The starting design is a 66-residue minibinder that lays its first strand alongside a strand of its target, the ribosome maturation factor RimP from Duncaniella.

Target: MIEREKIAGLVERAIESTDAYVVDVTVSEDNDIVVELDSATGVDLDFCSEVNRLLNEALDRDVEDYSLEVGTASLSAPFKVRRQYEKHIGDDVDVLTCDGRKLKGRLTSVSEDGSEFTIEVTRKVKLAGEKRPRQVAEPLTLAVADCRQVAYHFDF

Starting design: MLPMDEVPVAVINKYTGKFLIVRVELAGFERSKSIPLDGPPTDEQYAEVEAAIREFIAELRREIAQ

Predicted complex (target, then binder):
Amino acid sequence: MIEREKIAGLVERAIESTDAYVVDVTVSEDNDIVVELDSATGVDLDFCSEVNRLLNEALDRDVEDYSLEVGTASLSAPFKVRRQYEKHIGDDVDVLTCDGRKLKGRLTSVSEDGSEFTIEVTRKVKLAGEKRPRQVAEPLTLAVADCRQVAYHFDF
Amino acid sequence: MLPMDEVPVAVINKYTGKFLIVRVELAGFERSKSIPLDGPPTDEQYAEVEAAIREFIAELRREIAQ
């Protein structure tokens, strides 16, 4: 059986000197290995092939059969790690809370421990003396644990 | 909103023991290629995957820009 920690260790060493980070590493009961990477500036596409090659060289199919997938995090996929939040500060995000609310806002910050993030949400406010409401942007801080999904918002 | 040339590309490289498979995704569109293997992937086969990635990105960006 191939241990997830072995795979994670190999990947972390391979990316240590780069701006890349691990989004997820999974190993199934059938030794289906999935490595998901991302970076602050964009993932070098050849790097995924190099990590694939490195892992195949470190593993031996004659000892244990396996399959190996190395890829980048899809822009449409939900965030899994703090560094994905950090990467998208300034971008619009979609939020689905655990109680089923759907929110959209501009991500302005993420806490240092990754437990909370703040979005700027536009809402209509009627000021005293005015007949028509106006739109204002207000901060909303959410706990990651209270959200099912947070993901980059596409406009197209 | 991102300009089209700044939309990130997702790449998936998969090795099954019998196939080396590459898939490229951009904005909900995709291209893929499978390379059958007789053993461990060779340097030439990895080079073929890397070339396919670049070709697929160019194709997808042209398609989406329309």
């Amino acid at each position: 059986m191939i241990e997830r920690e072995k795979i994670a260790g190999l990947v972390e060493r391979a990316i240590e000197s780069t701006d890349a980070y691990v989004v997820d590493v999974t190993v199934s009961e059938d030794n289906d290995i999935v490595v998901e990477l991302d970076s602050a500036t964009g993932v070098d596409l050849d790097f995924c092939s190099e990590v694939n090659r490195l892992l195949n060289e470190a593993l031996d199919r004659d000892v244990e059969d396996y399959s190996l997938e190395v890829g980048t995090a899809s822009l449409s996929a939900p965030f899994k790690v703090r560094r994905q939040y950090e990467k998208h500060i300034g971008d619009d995000v979609d939020v689905l809370t655990c109680d089923g609310r759907k929110l959209k806002g501009r991500l302005t910050s993420v806490s240092e421990d990754g437990s909370e993030f703040t979005i700027e949400v536009t809402r209509k406010v009627k000021l005293a003396g005015e007949k028509r409401p106006r739109q204002v942007a207000e901060p909303l801080t959410l706990a990651v644990a209270d959200c099912r999904q947070v993901a980059y918002h596409f406009d197209f | 909103m991102l300009p089209m040339d700044e939309v990130p590309v997702a790449v998936i490289n998969k090795y099954t023991g019998k196939f080396l498979i590459v898939r490229v995704e951009l904005a909900g569109f995709e291209r893929s290629k499978s390379i059958p293997l007789d053993g461990p992937p060779t340097d030439e086969q990895y080079a073929e995957v890397e070339a396919a990635i670049r070709e697929f990105i160019a194709e997808l960006r042209r398609e989406i820009a329309q």

Binder Val11, Asn13 and Tyr15 pair backbone to backbone with target Thr72, Val70 and Leu68. The binder's first helix rests against the target helix carrying Leu45 through Asn56, while its loops reach the target's C-terminal tail.

Structures and outcomes here are all computed, with each change's effect inferred from a model's assessment of the interface rather than measured. Each step alters the parent, the best design so far.

## Step 1: L2P

Binder Leu2 rests against target Tyr152. What does L2P do?

Prediction: The change is computed to be harmless, and the parent stays. Pro2 has no lasting target contact and binder Met1 leaves target Asp155, suggesting that these contacts matter little here.

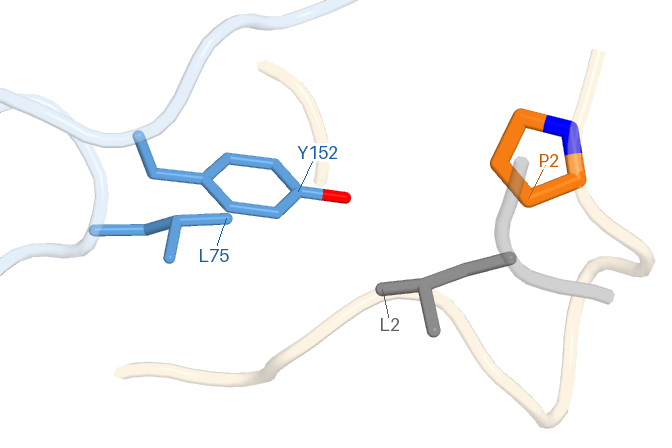
L2P near target Leu75 and Tyr152, with the old side chain gray, the new one orange and target residues blue. Only one of the repeated predictions is pictured each time, with dashes for its possible hydrogen bonds; a bond that most other predictions lack is treated as absent in the text.

## Step 2: L2W and Y46E

Binder Leu2 touches target Tyr152, while helix residue Tyr46 hydrogen-bonds to target Asn52 and Asn56 and lies against Arg53. How do L2W and Y46E fare?

Prediction: The pair is computed to be unfavorable and is dropped. The variant cannot be placed reliably, so contacts offer no explanation. Losing the tyrosine's ring and hydrogen bonds is a plausible cause, but neither change is isolated.

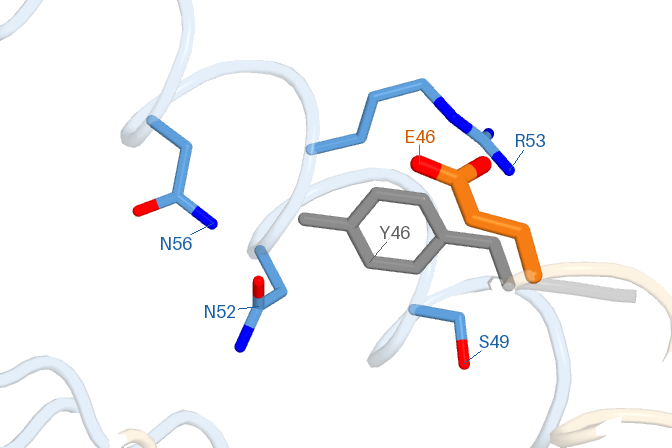
Y46E laid onto the parent's pose, beside target Ser49, Asn52, Arg53 and Asn56.

## Step 3: A27K

Binder loop residue Ala27 touches target Phe156. Does A27K matter?

Prediction: The modelled interface holds steady, and the parent stays. Lys27 meets the same ring, perhaps through its hydrocarbon stem, while binder Met1 leaves target Asp155.

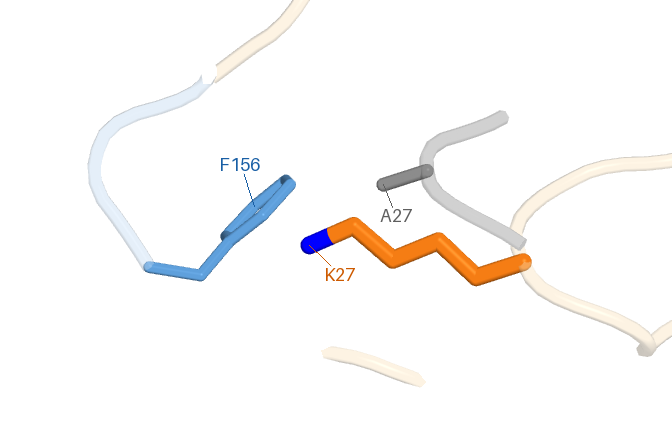
A27K beside target Phe156.

## Step 4: I12V and A27L

Binder strand residue Ile12 lies against target Glu69, and Ala27 against target Phe156. What follows from I12V with A27L?

Prediction: The modelled interface improves, and both changes carry forward. Val12 keeps its partner, while Leu27 meets target Phe154. Binder Leu2 and Glu50 gain hydrogen bonds to target Tyr152 and Ser49, respectively. Leucine may suit the aromatic tail, though the credit cannot be divided.

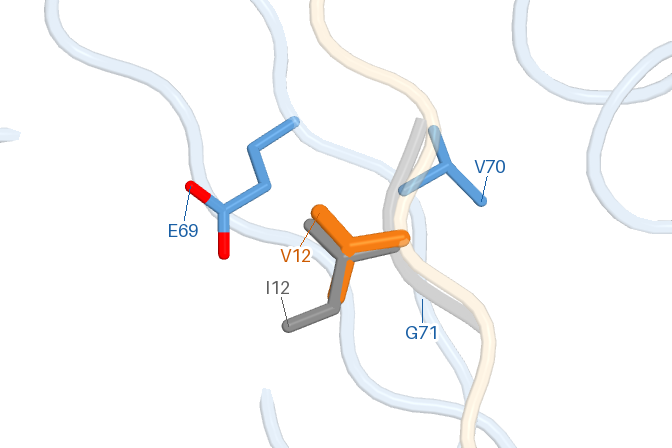
I12V beside target Glu69, Val70 and Gly71.

## Step 5: A10L and E50D

Binder strand residue Ala10 touches target Ser74. On the binder's helix, Glu50 touches and hydrogen-bonds to target Ser49, near the like-charged target Asp46. What about A10L with E50D?

Prediction: Together they are expected to diminish binding, so neither is kept. Leu10 meets target Thr72 instead, and Asp50 retains the hydrogen bond without the packing. Binder Met1 and Leu2 each lose a tail contact. Either added bulk or shortened reach could be responsible.

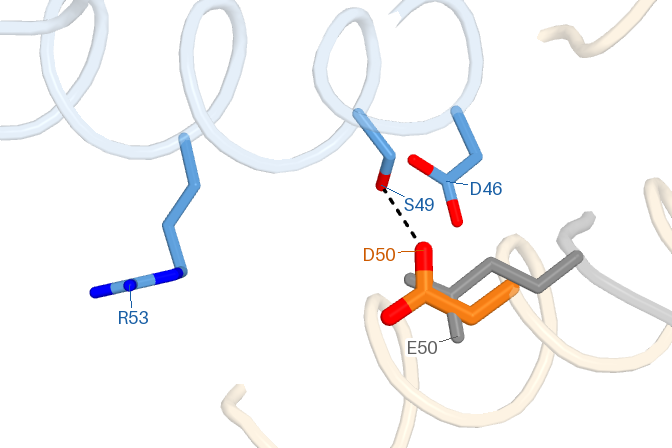
E50D beside target Asp46, Ser49 and Arg53.

## Step 6: K14E

Binder strand residue Lys14 lies against target Glu69. What happens when K14E reverses its charge?

Prediction: The modelled interface deteriorates, and lysine stays. Glu14 only grazes target Asn52 and Leu68. Repulsion from target Glu69 may outweigh a new salt bridge between binder Asp43 and target Arg53.

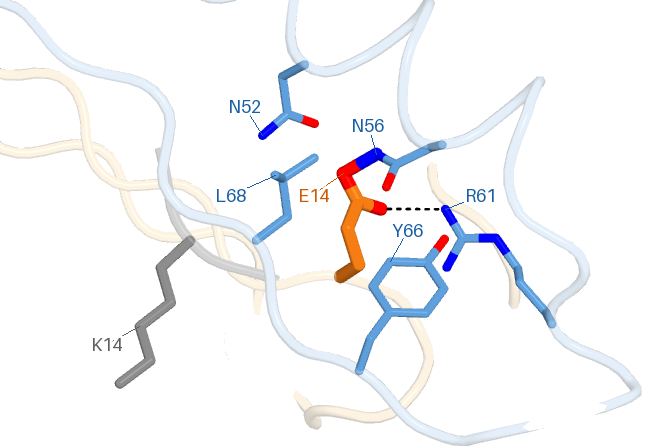
K14E, with the parent laid onto the new pose, near target Asn52, Asn56, Arg61, Tyr66 and Leu68.

## Step 7: V11T

Binder Val11 touches target Leu45 and hydrogen-bonds through its backbone to target Thr72. How does V11T compare?

Prediction: It is computed to be neutral and is not kept. Thr11 preserves these contacts, probably because threonine shares valine's branched shape and the hydrogen bonds use the binder's backbone.

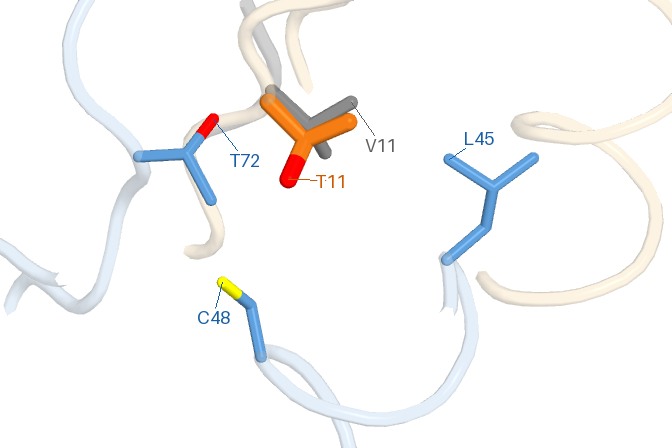
V11T beside target Leu45, Cys48 and Thr72.

## Step 8: G17E and I53F

Binder loop residue Gly17 grazes target Arg61, and helix residue Ile53 leans on target Leu45. What do G17E and I53F bring?

Prediction: The pair is predicted to be harmful and is discarded. Glu17 reaches target Arg61 but also nears the acidic target Asp65. Phe53 keeps the leucine contact, while binder Glu50 loses target Ser49. Charge repulsion or crowding by the ring could explain the result.

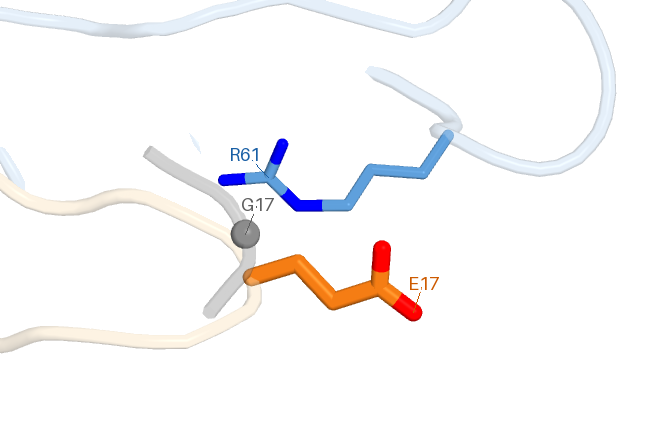
G17E beside target Arg61.

## Step 9: M1Q

Binder Met1 touches target Asp155. What is the effect of M1Q?

Prediction: It is expected to boost binding and joins the parent. Gln1 hydrogen-bonds to the backbones of target Asp92 and His153 and nestles against Asp92, Tyr152 and Asp155. Binder Val7 also gains target Phe154 and Phe156. The amide probably anchors the terminus through bonds that methionine's side chain cannot make.

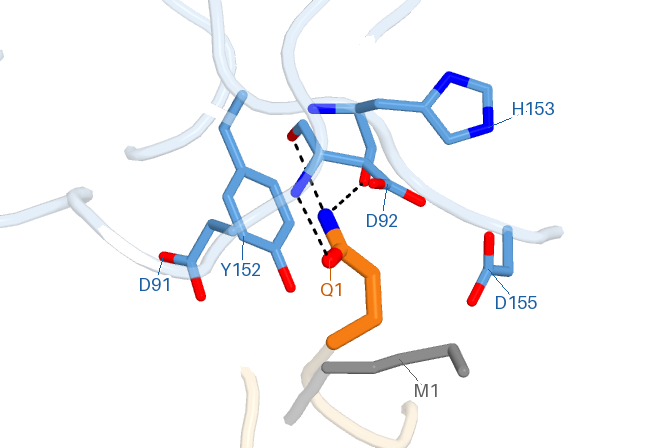
M1Q among target Asp91, Asp92, Tyr152, His153 and Asp155.

## Step 10: V7R

Binder loop residue Val7 now sits against target Phe154 and Phe156. How does V7R fare?

Prediction: This change is computed to be unfavorable, so valine remains. Arg7 touches target Leu75 and Phe154 but not Phe156, and binder Gln1 loses target Asp92. A long, charged side chain seems to fit this nonpolar patch poorly.

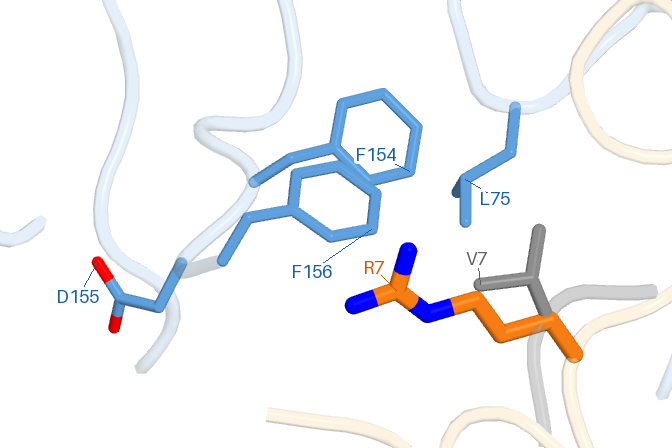
V7R near target Leu75, Phe154, Asp155 and Phe156.

## Step 11: I57A

Binder helix residue Ile57 presses on target Leu45. What does I57A do?

Prediction: The change is predicted to be helpful and is adopted. Ala57 scarcely reaches the leucine, and binder Pro8 and Thr16 lose contacts with target Leu75 and Arg61, respectively. The contacts do not explain the gain.

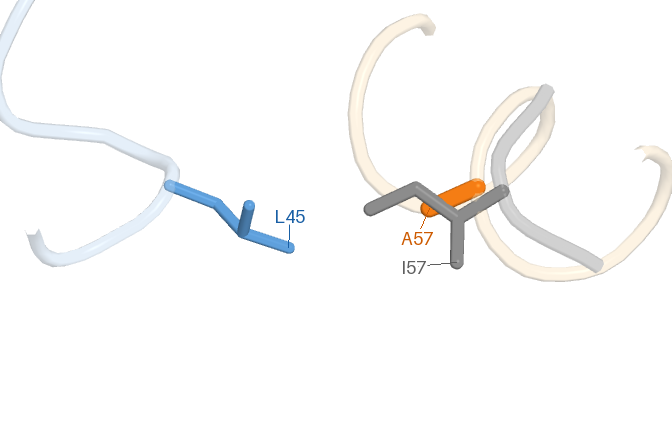
I57A beside target Leu45.

## Step 12: K14N and L27F

Binder Lys14 touches target Glu69, and Leu27 now touches target Phe156. What comes of K14N with L27F?

Prediction: Binding is expected to diminish, and the parent stands. The binder shifts, with the Asn14 backbone hydrogen-bonding to target Arg61 and Phe27 meeting target Phe154 and Phe156. Binder Gln1 loses target Asp92 and Tyr152. As in step 6, removing lysine may be costly, though here it is not isolated.

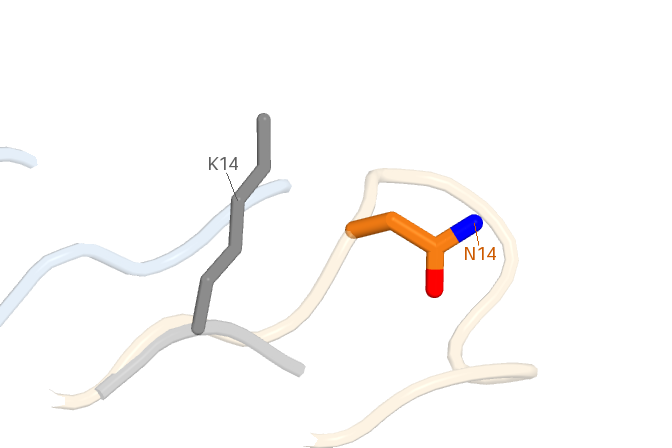
K14N, with the parent laid onto the new pose and no target residue near enough to draw.

## Step 13: M4L

Binder loop residue Met4 rests on target Phe156. Does M4L make a difference?

Prediction: The swap is computed to be harmless, leaving the parent as it is. Leu4 touches the same ring, so either nonpolar side chain appears to serve.

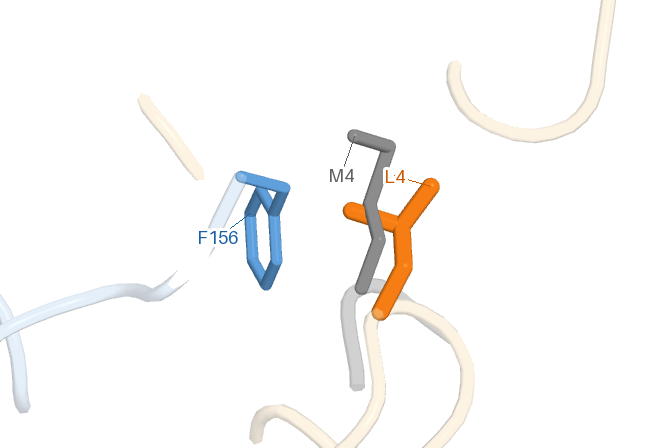
M4L beside target Phe156.

## Step 14: N13Y and I53M

Binder Asn13 touches target Ser49 and Asn52, with backbone hydrogen bonds to target Asn52 and Val70. Binder Ile53 touches target Leu45. How do N13Y and I53M compare?

Prediction: The modelled interface improves, and both enter the parent. Tyr13 keeps the old contacts, adds target Cys48 and hydrogen-bonds to the backbone of target Leu45. Met53 stays on that leucine, joined by binder Val9 and Val11. Tyrosine may fill space along the target helix, although flexible methionine could also contribute.

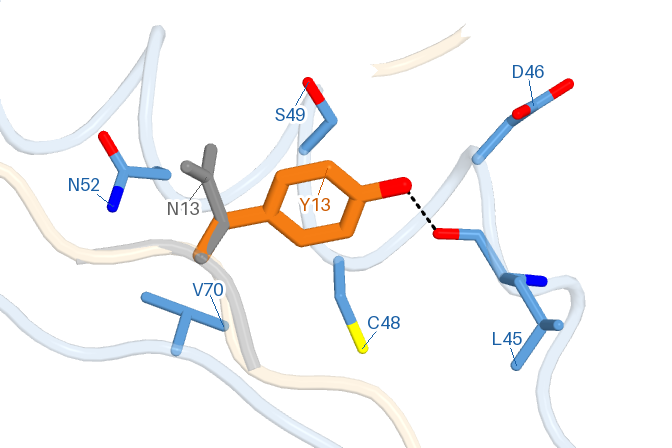
N13Y among target Leu45, Asp46, Cys48, Ser49, Asn52 and Val70.

## Step 15: L2K

Binder Leu2 touches target Tyr152 and makes a backbone hydrogen bond to it. What about L2K?

Prediction: Predicted binding is essentially unchanged, and leucine stays. Lys2 keeps both interactions and adds target Leu75. Together with step 1, this suggests a tolerant position.

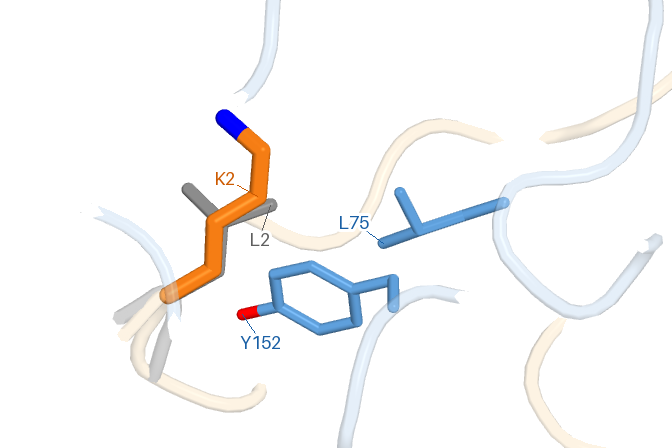
L2K near target Leu75 and Tyr152.

## Step 16: Y13S and L27Y

Binder Tyr13 lies along target Cys48, Ser49 and Asn52 and bonds to the backbone of target Leu45. Binder Leu27 touches target Phe156. What follows from Y13S with L27Y?

Prediction: The modelled interface deteriorates sharply, and neither is kept. Ser13 retains its backbone bonds but loses the bond to target Leu45 and the packing against Asn52. Tyr27 still touches target Phe156, while binder Gln1, Leu2 and Val7 each lose a tail contact. Removing the ring at 13 is a likely cause, but L27Y may share the blame.

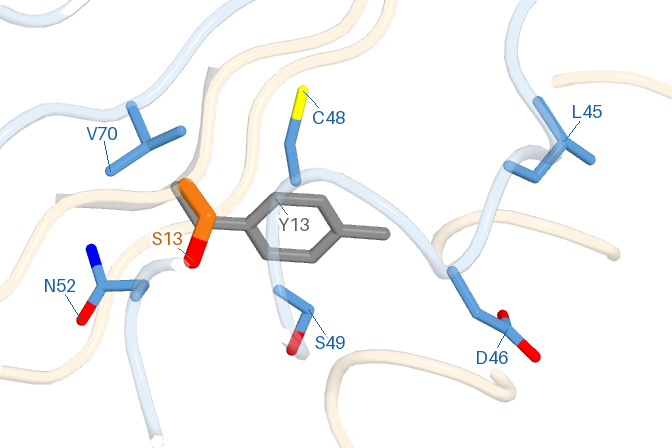
Y13S among target Leu45, Asp46, Cys48, Ser49, Asn52 and Val70.

## The best design and what RimP wants

The design from step 14 carries M1Q, I12V, N13Y, A27L, I53M and I57A. Its interface is confidently modelled and is predicted to be far better than the starting one.

Final design: QLPMDEVPVAVVYKYTGKFLIVRVELLGFERSKSIPLDGPPTDEQYAEVEAAMREFAAELRREIAQ

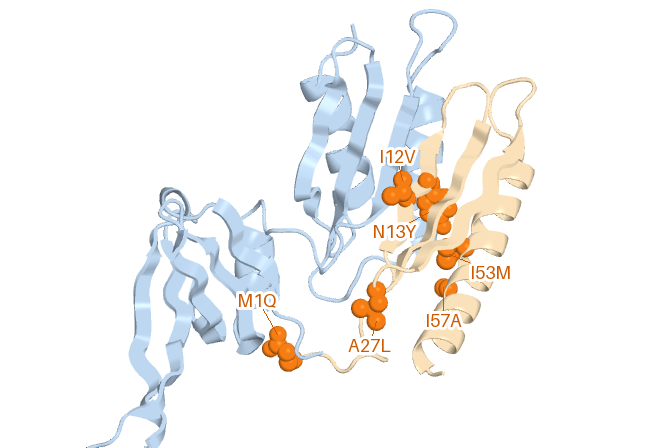
The final complex, with the target pale blue, the binder pale orange and side chains that differ from the start as orange spheres.

The predictions favor a binder strand paired with target Leu68, Val70 and Thr72. Along it they favor a small branched residue at 11, tyrosine at 13 reaching the target helix, and lysine at 14 beside target Glu69. On the binder's helix, the best design keeps Tyr46 and Glu50 for hydrogen bonds, with methionine at 53 and a small residue at 57 near target Leu45.

At the target's tail, the predictions favor glutamine at binder position 1 and nonpolar side chains at 4, 7 and 27, while position 2 is more forgiving. The preferences for binder Val12, Tyr13, Leu27, Tyr46, Glu50 and Met53 rest on paired changes and are less certain. The clearest things to avoid are an acid at 14 and arginine at 7, and the combination of serine at 13 with tyrosine at 27 is predicted to be especially harmful.